The target is a carboxypeptidase regulatory-like domain-containing protein from Hymenobacter.

Target sequence: MVFLSFRAVAAGAGQAARITLLSSQAAPGRLKPQPATPPSAFPEYLAVKLLDAAGQPLGEAIVLEHPLRKTVEYTNEKQQLGQRLVSLPEAEFFVRLAPPAQATQVRVEEFADATLLAASSFPL

Starting minibinder sequence: SDELIDEYLRELRRLFELSNREFRTARRLFRRILDEMEGDDDDSIEAVYMVLKQYYREREERRRRERQ

In silico complex, binder last:
């Protein structure tokens, strides 16, 4: 399996984040099959894809909550549960993958309200 | 075993001087990765430790370059 770490940096109001690959590490072991997270789970999300040398997608995308815009829960003065959106200037985030032999790239796509804002690709 | 996981987490905290927040993040990540793996034996635990050790080593190096 492969562990990827990324950094996301906010680029200003209405702009897509800047995403960089910080590291890619192979490790022994196998990943369990994981249930897919639907894109509808988050208003803003990232989709992570593996690509072959020709840029063709390999398998389904991994969907992540946007690392710079997270929903957090809180209890107000009346002990009622509420939700708040937290914006961060930067964050690091991690992805675990089982790349097939053909995988040569990882692509990270940023979505807001089902609209692709930006995409970045990195060599594996 | 939980004891080995805790021992590795303390080692990460010591080596990289992790704050309380960073340590909580490392603990969650360690357990999350291990839960995603088909194995949970001591070899699997060591593999996760080695990945996180390398990540924190690289992070420390990046932080030095950014201060220069």
């Amino acid at each position: 399996m492969v562990f990827l770490s990324f950094r996301a940096v906010a680029a200003g109001a209405g702009q897509a984040a800047r995403i960089t690959l910080l590291s890619s590490q192979a490790a022994p072991g196998r990943l369990k099959p994981q249930p897919a997270t639907p894109p509808s789970a988050f208003p803003e999300y990232l989709a992570v894809k593996l690509l072959d040398a020709a840029g063709q997608p390999l398998g389904e995308a991994i969907v992540l909550e946007h690392p710079l815009r997270k929903t957090v829960e809180y209890t107000n003065e009346k002990q009622q549960l509420g939700q708040r959106l937290v914006s961060l200037p930067e964050a690091e985030f991690f992805v675990r993958l089982a790349p097939p032999a053909q995988a040569t790239q990882v692509r990270v796509e940023e979505f807001a309200d089902a609209t692709l804002l930006a995409a970045s690709s990195f060599p594996l | 075993s939980d004891e080995l996981i805790d021992e590795y987490l303390r080692e990460l905290r010591r080596l990289f001087e992790l704050s309380n927040r960073e340590f909580r993040t490392a603990r969650r990540l360690f357990r999350r990765i291990l839960d995603e793996m088909e194995g949970d034996d001591d070899d699997s635990i060591e593999a996760v430790y080695m990945v996180l050790k390398q990540y924190y080593r690289e992070r420390e190096e990046r932080r030095r370059r950014e201060r220069q």

Every structure and every verdict on binding here came from computation, not measurement.

The first variant swapped Q to G at position 54, in the binder's third helix, and was predicted to improve binding. The glutamine had rested against target Q25, whereas glycine hydrogen-bonded to that residue through its backbone. Binder I33, E38 and M50 gained contacts, although salt bridges to target E92 and R7 disappeared. Removing the side chain probably let the helix settle closer. This variant became the parent, the best design so far and the base for further swaps.

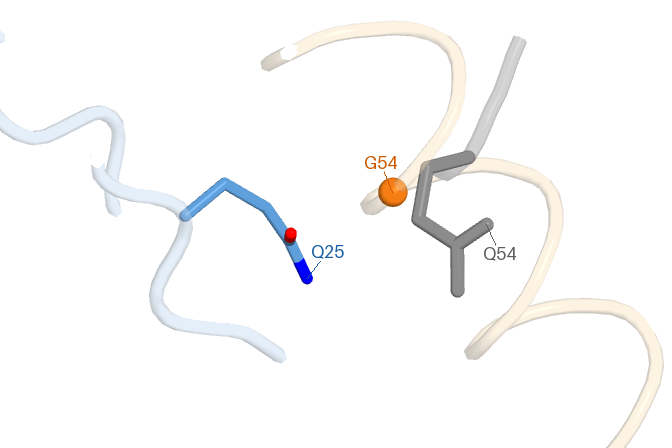
Q to G at position 54 beside target Q25, with the old side chain gray, the new one orange and target residues blue. Dashes in these pictures mark polar contacts in a single prediction; a bond that most other predictions lack is treated as absent in the text.

Swapping I to T at position 33, in the second helix, had a positive predicted effect. Threonine kept isoleucine's contacts with target M1 and R96 but gave up F3, while binder R32 and E36 now packed against R96. A smaller, more polar residue may have suited the surroundings of that arginine. The swap was carried forward.

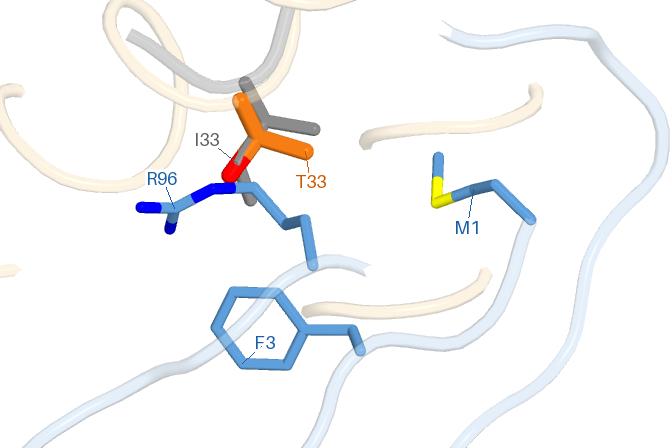
I to T at position 33, with target M1, F3 and R96.

The next variant combined T to S at position 33, V to A at 51, E to A at 58 and R to N at 62. It was predicted to impair binding severely. Binder V51 had lain across target M1, F3, Q25, A26 and A27, but alanine reached only F3. Position 58 lost its hydrogen bonds to target S23 and Q25, and position 62 its hold on L22. Serine 33 bonded to R96 but left M1. Thinner contact along both helices probably explained the loss, and the parent stayed.

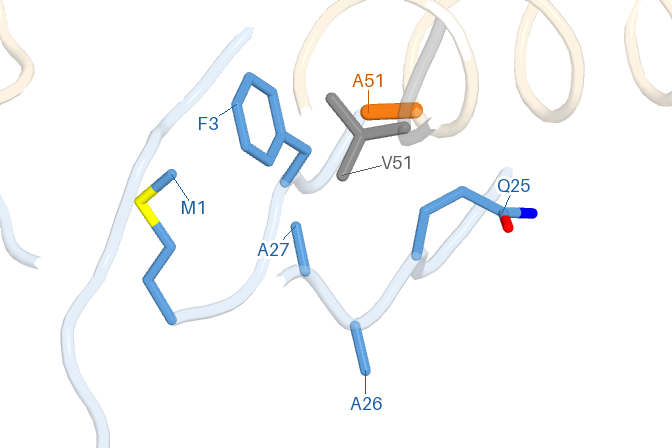
V to A at position 51, with target M1, F3, Q25, A26 and A27.

For L to R at position 29, the predicted effect was strongly negative. This second-helix leucine had packed against two target phenylalanines, F3 and F94. Arginine touched only F94, and binder V51 lost some packing too. A charged group was probably a poor match for this aromatic patch.

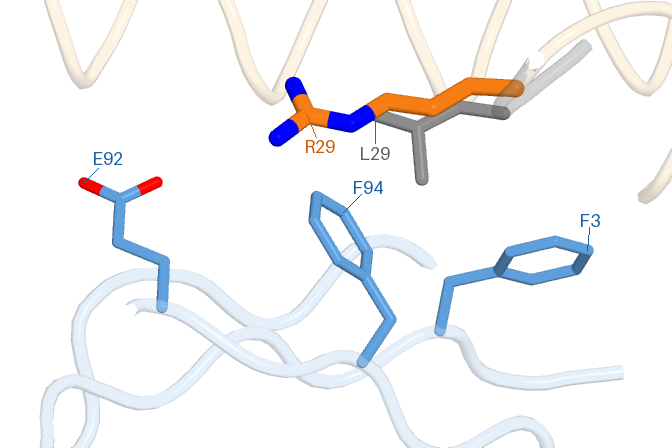
L to R at position 29, with target F3, E92 and F94.

Changing G to K at position 54 was predicted to impair binding. Lysine leaned on target Q25 in place of glycine's backbone hydrogen bond, and binder V51 lost its packing against M1, Q25 and A26. Like the original glutamine, a long side chain here seemed to hold the helix away from the target.

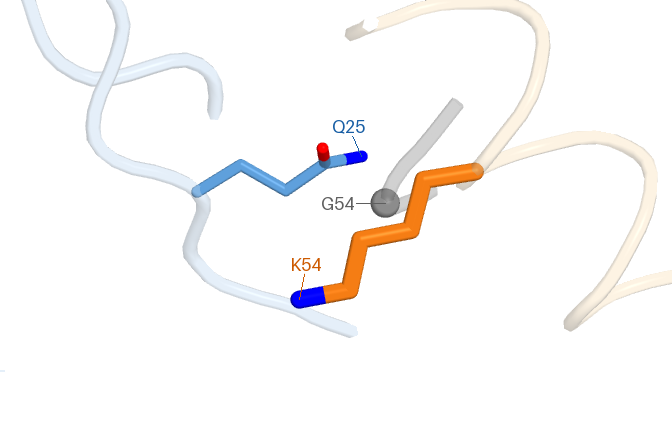
G to K at position 54, with target Q25.

Swaps of E to Q at position 36, M to Q at 37, Y to Q at 55 and E to K at 66 together had a large negative predicted effect. The binder adopted a different pose, with residues 36 and 37 near target V86, S87 and P89. In the parent, E36 had formed a salt bridge with target R96, M37 had touched M1 and G29, and Y55 had covered F3, S5 and F94 while hydrogen-bonding to E92. Losing these anchors at once may have undone the original pose.

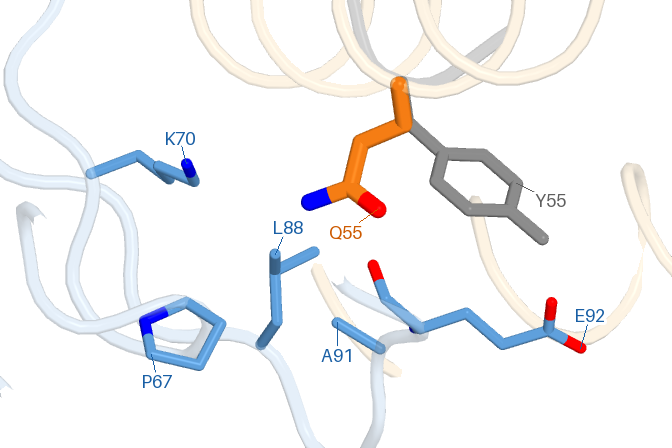
Y to Q at position 55, with the old binder laid onto the new pose near target P67, K70, L88, A91 and E92.

A variant with L to A at position 29 was predicted to impair binding. Alanine retained target F94 but fell short of F3, and binder Y55 also lost contact with F3. Taken with the arginine result, this suggested that the site needed both bulk and hydrophobicity.

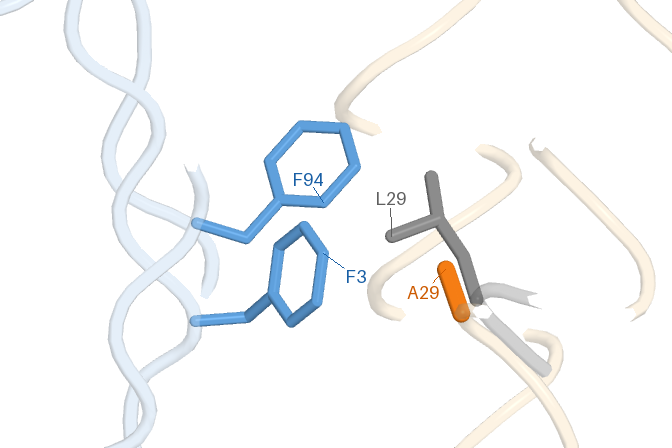
L to A at position 29, with target F3 and F94.

With E to T at position 36, E to L at 38, G to S at 54 and E to Q at 58, the predicted effect was heavily negative. No reliable bound arrangement emerged, so new contacts could not be read. The parent's E36 and E38 had paired backbone to backbone with target K32 and R30. Removing both acids beside this basic loop was a plausible cause, but the swaps could not be separated.

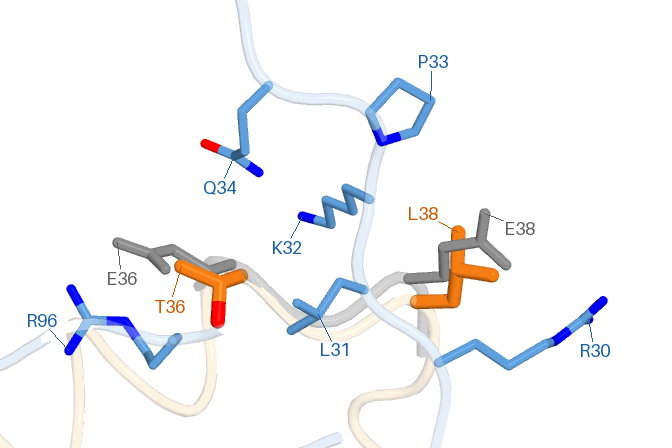
E to L at position 38 and E to T at 36, with target R30 through Q34 and R96.

Another variant carried E to A at position 36, M to V at 37, V to I at 51 and L to V at 52, and was predicted to impair binding. Alanine 36 kept the backbone bond to target K32 but could not form the R96 salt bridge. Valine 37 still touched M1, isoleucine 51 missed M1 and A26, and valine 52 withdrew from F3. Lost charge pairing and looser packing may both have contributed.

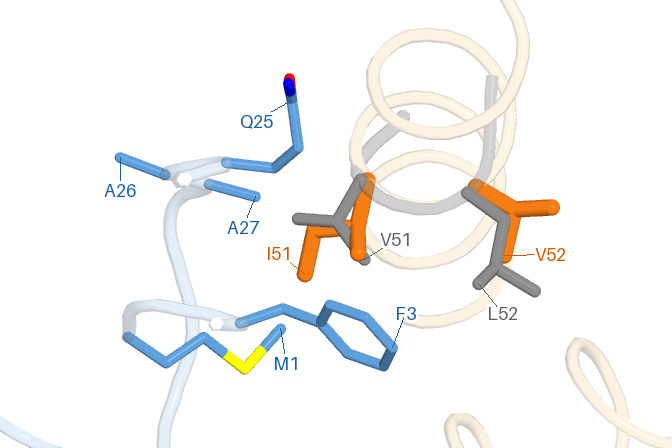
V to I at position 51 and L to V at 52, with target M1, F3, Q25, A26 and A27.

The combination of E to T at position 36, E to K at 38, V to F at 51 and E to F at 58 was predicted to impair binding greatly. The model could not place the binder with confidence. Lysine may have been repelled by target R30 and K32, and the rings may have crowded the strand around Q25, but neither idea was tested alone.

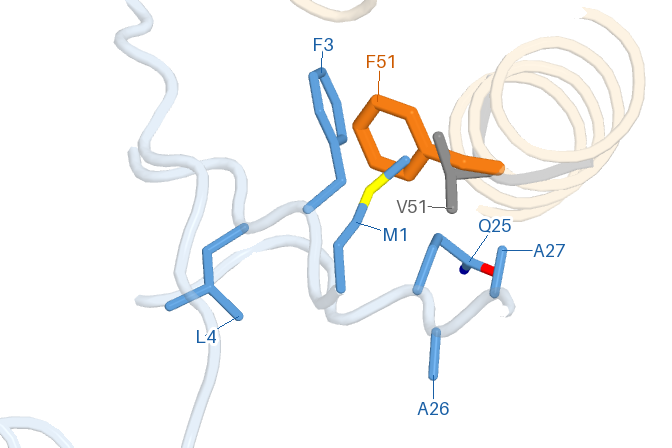
V to F at position 51, with the variant laid onto the earlier design's pose beside target M1, F3, L4 and Q25 through A27.

The predicted effect of E to R at position 66 was neutral. Glutamate had only grazed target R7, and arginine brought a like charge near it while binder R62 moved away. This end of the third helix appeared to matter little, and the parent was retained.

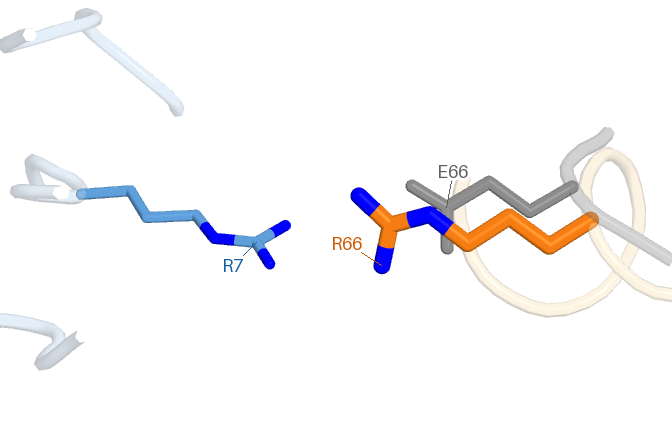
E to R at position 66, with target R7.

Swapping F to L at position 23, R to E at 32, V to L at 51 and E to D at 58 was predicted to improve binding. Binder R32 had placed a positive charge beside target R96, and glutamate turned that pairing into a salt bridge. Binder T33 also gained a hydrogen bond to R96. Leucine 51 covered the same residues as valine, while aspartate 58 kept the bonds to target S23 and Q25 and added packing on S23. Position 23 of the binder made no lasting contact. The charge reversal was an appealing explanation, though never isolated, and all four swaps passed into the new parent.

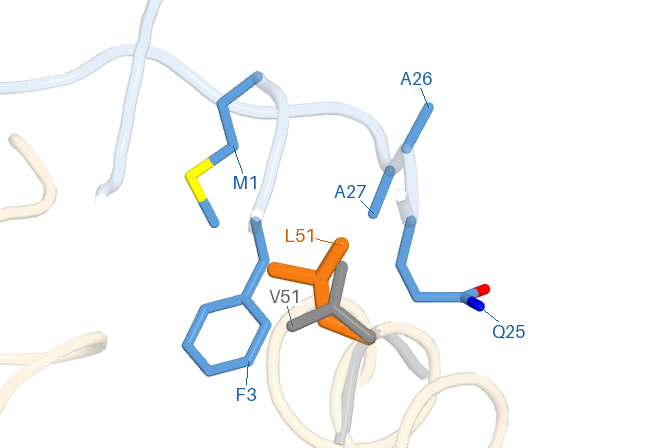
V to L at position 51, with target M1, F3, Q25, A26 and A27.

Predicted binding was essentially unchanged by N to D at position 20, L to Y at 23, D to S at 35 and A to S at 47. The first two positions lay outside the interface. Serine 35 preserved a backbone bond to target K32, and serine 47 exchanged packing on P28 for a hydrogen bond to its backbone. None was kept.

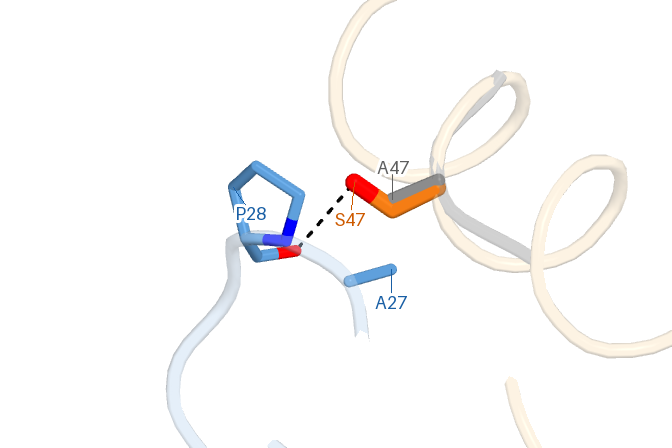
A to S at position 47, with target A27 and P28.

A to V at position 47, tried alone, had a neutral predicted effect. Valine gave up alanine's contact with target P28 and merely brushed M1, A27 and G29, suggesting that the proline contact was dispensable.

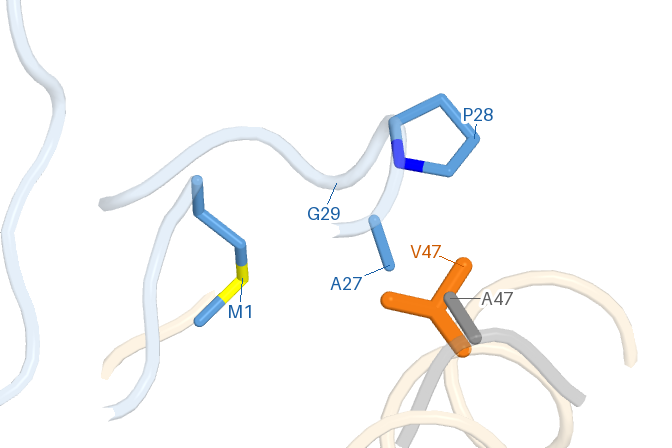
A to V at position 47, with target M1, A27, P28 and G29.

Changing M to V at position 37, in the loop after the second helix, was predicted neither to improve nor to impair binding. Both residues packed against target M1. Binder L29 lost its touch on F3 at no evident cost, so that contact alone probably did not explain the results at position 29.

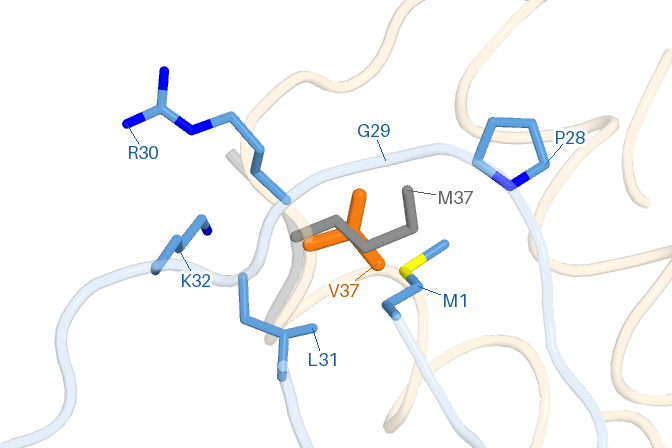
M to V at position 37, with target M1 and P28 through K32.

A variant bearing L to I at position 29, E to Q at 36, A to I at 47 and R to K at 62 had a negative predicted effect. Isoleucine 29 retained both target phenylalanines, and residue 47 shifted from P28 to G29. Glutamine 36 kept its backbone bond but lost the salt bridge and packing with R96, while lysine 62 lost the hydrogen bond to the L22 backbone. Those polar losses were the likeliest causes.

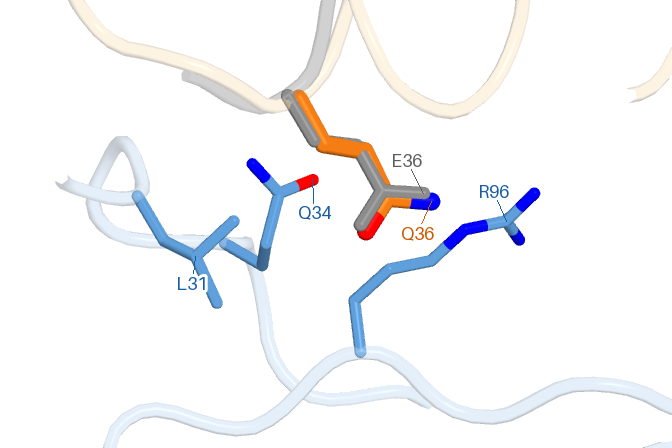
E to Q at position 36, with target L31, Q34 and R96.

Together, E to V at position 38, A to G at 47, L to I at 51 and D to N at 58 were predicted to impair binding. Valine forfeited a salt bridge with target R30, glycine left P28, and isoleucine again missed M1. Asparagine bonded to the L22 backbone instead of S23 and Q25. Binder L29 and L52 also came off F3, so the damage was probably shared.

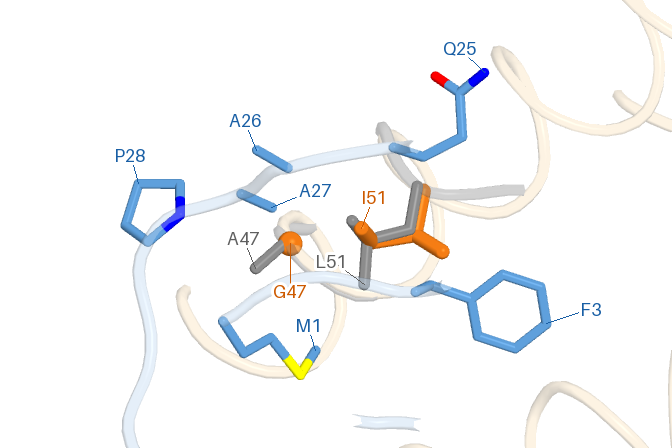
L to I at position 51 and A to G at 47, with target M1, F3 and Q25 through P28.

For L to Y at position 52, the predicted effect was negative. Tyrosine packed on target F3 as leucine had, but binder L29 lost F3 and T33 lost its hydrogen bond to R96. The larger ring may have nudged the second helix out of place.

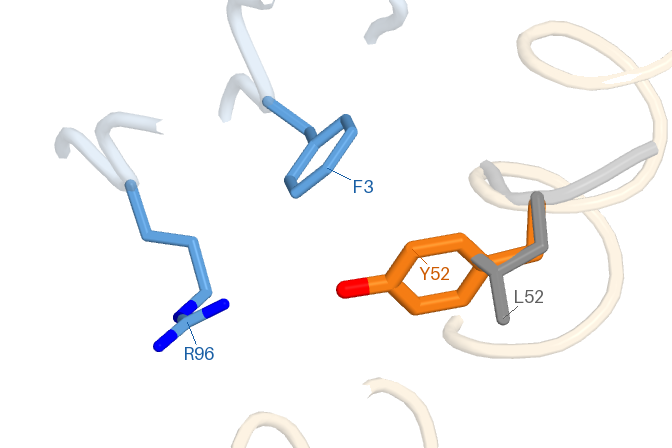
L to Y at position 52, with target F3 and R96.

L to M at position 51 left predicted binding about the same. Methionine reached all of leucine's target partners except A26, suggesting that a flexible hydrophobic chain could fill much the same space. The parent stood.

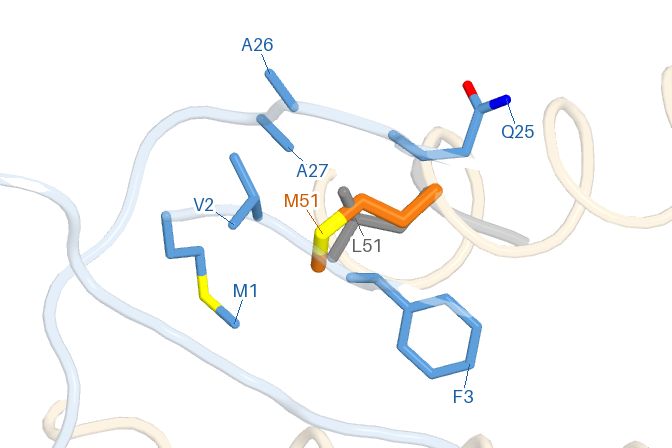
L to M at position 51, with target M1, V2, F3, Q25, A26 and A27.

The best design overall carried F to L at position 23, R to E at 32, I to T at 33, V to L at 51, Q to G at 54 and E to D at 58. It was predicted to bind far better than the start, with a confidently modelled interface.

Final sequence: SDELIDEYLRELRRLFELSNRELRTARRLFRETLDEMEGDDDDSIEAVYMLLKGYYRDREERRRRERQ

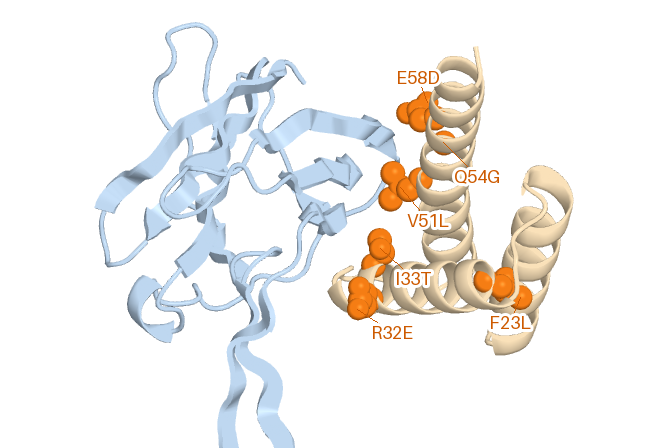
The final complex, with the target pale blue, the binder pale orange and side chains that differ from the start as orange spheres.

The predictions favored a hydrophobic center over target M1, F3 and F94, built from binder L29, leucine or methionine at 51, L52 and Y55, whose hydroxyl could also reach target E92. They favored glycine at 54 against target Q25 and the small, polar threonine at 33 beside R96. Around this center, the preferred design offered glutamates at 32 and 36 to target R96, a glutamate at 38 to R30, and an aspartate at 58 to S23 and Q25, although the evidence for these acids and for Y55 came only from combined swaps. Binder positions 37, 47 and 66 tolerated the single swaps tried. The predictions argued against arginine or alanine at 29, long side chains at 54, tyrosine at 52, and combinations that stripped away the acids facing the target's arginines.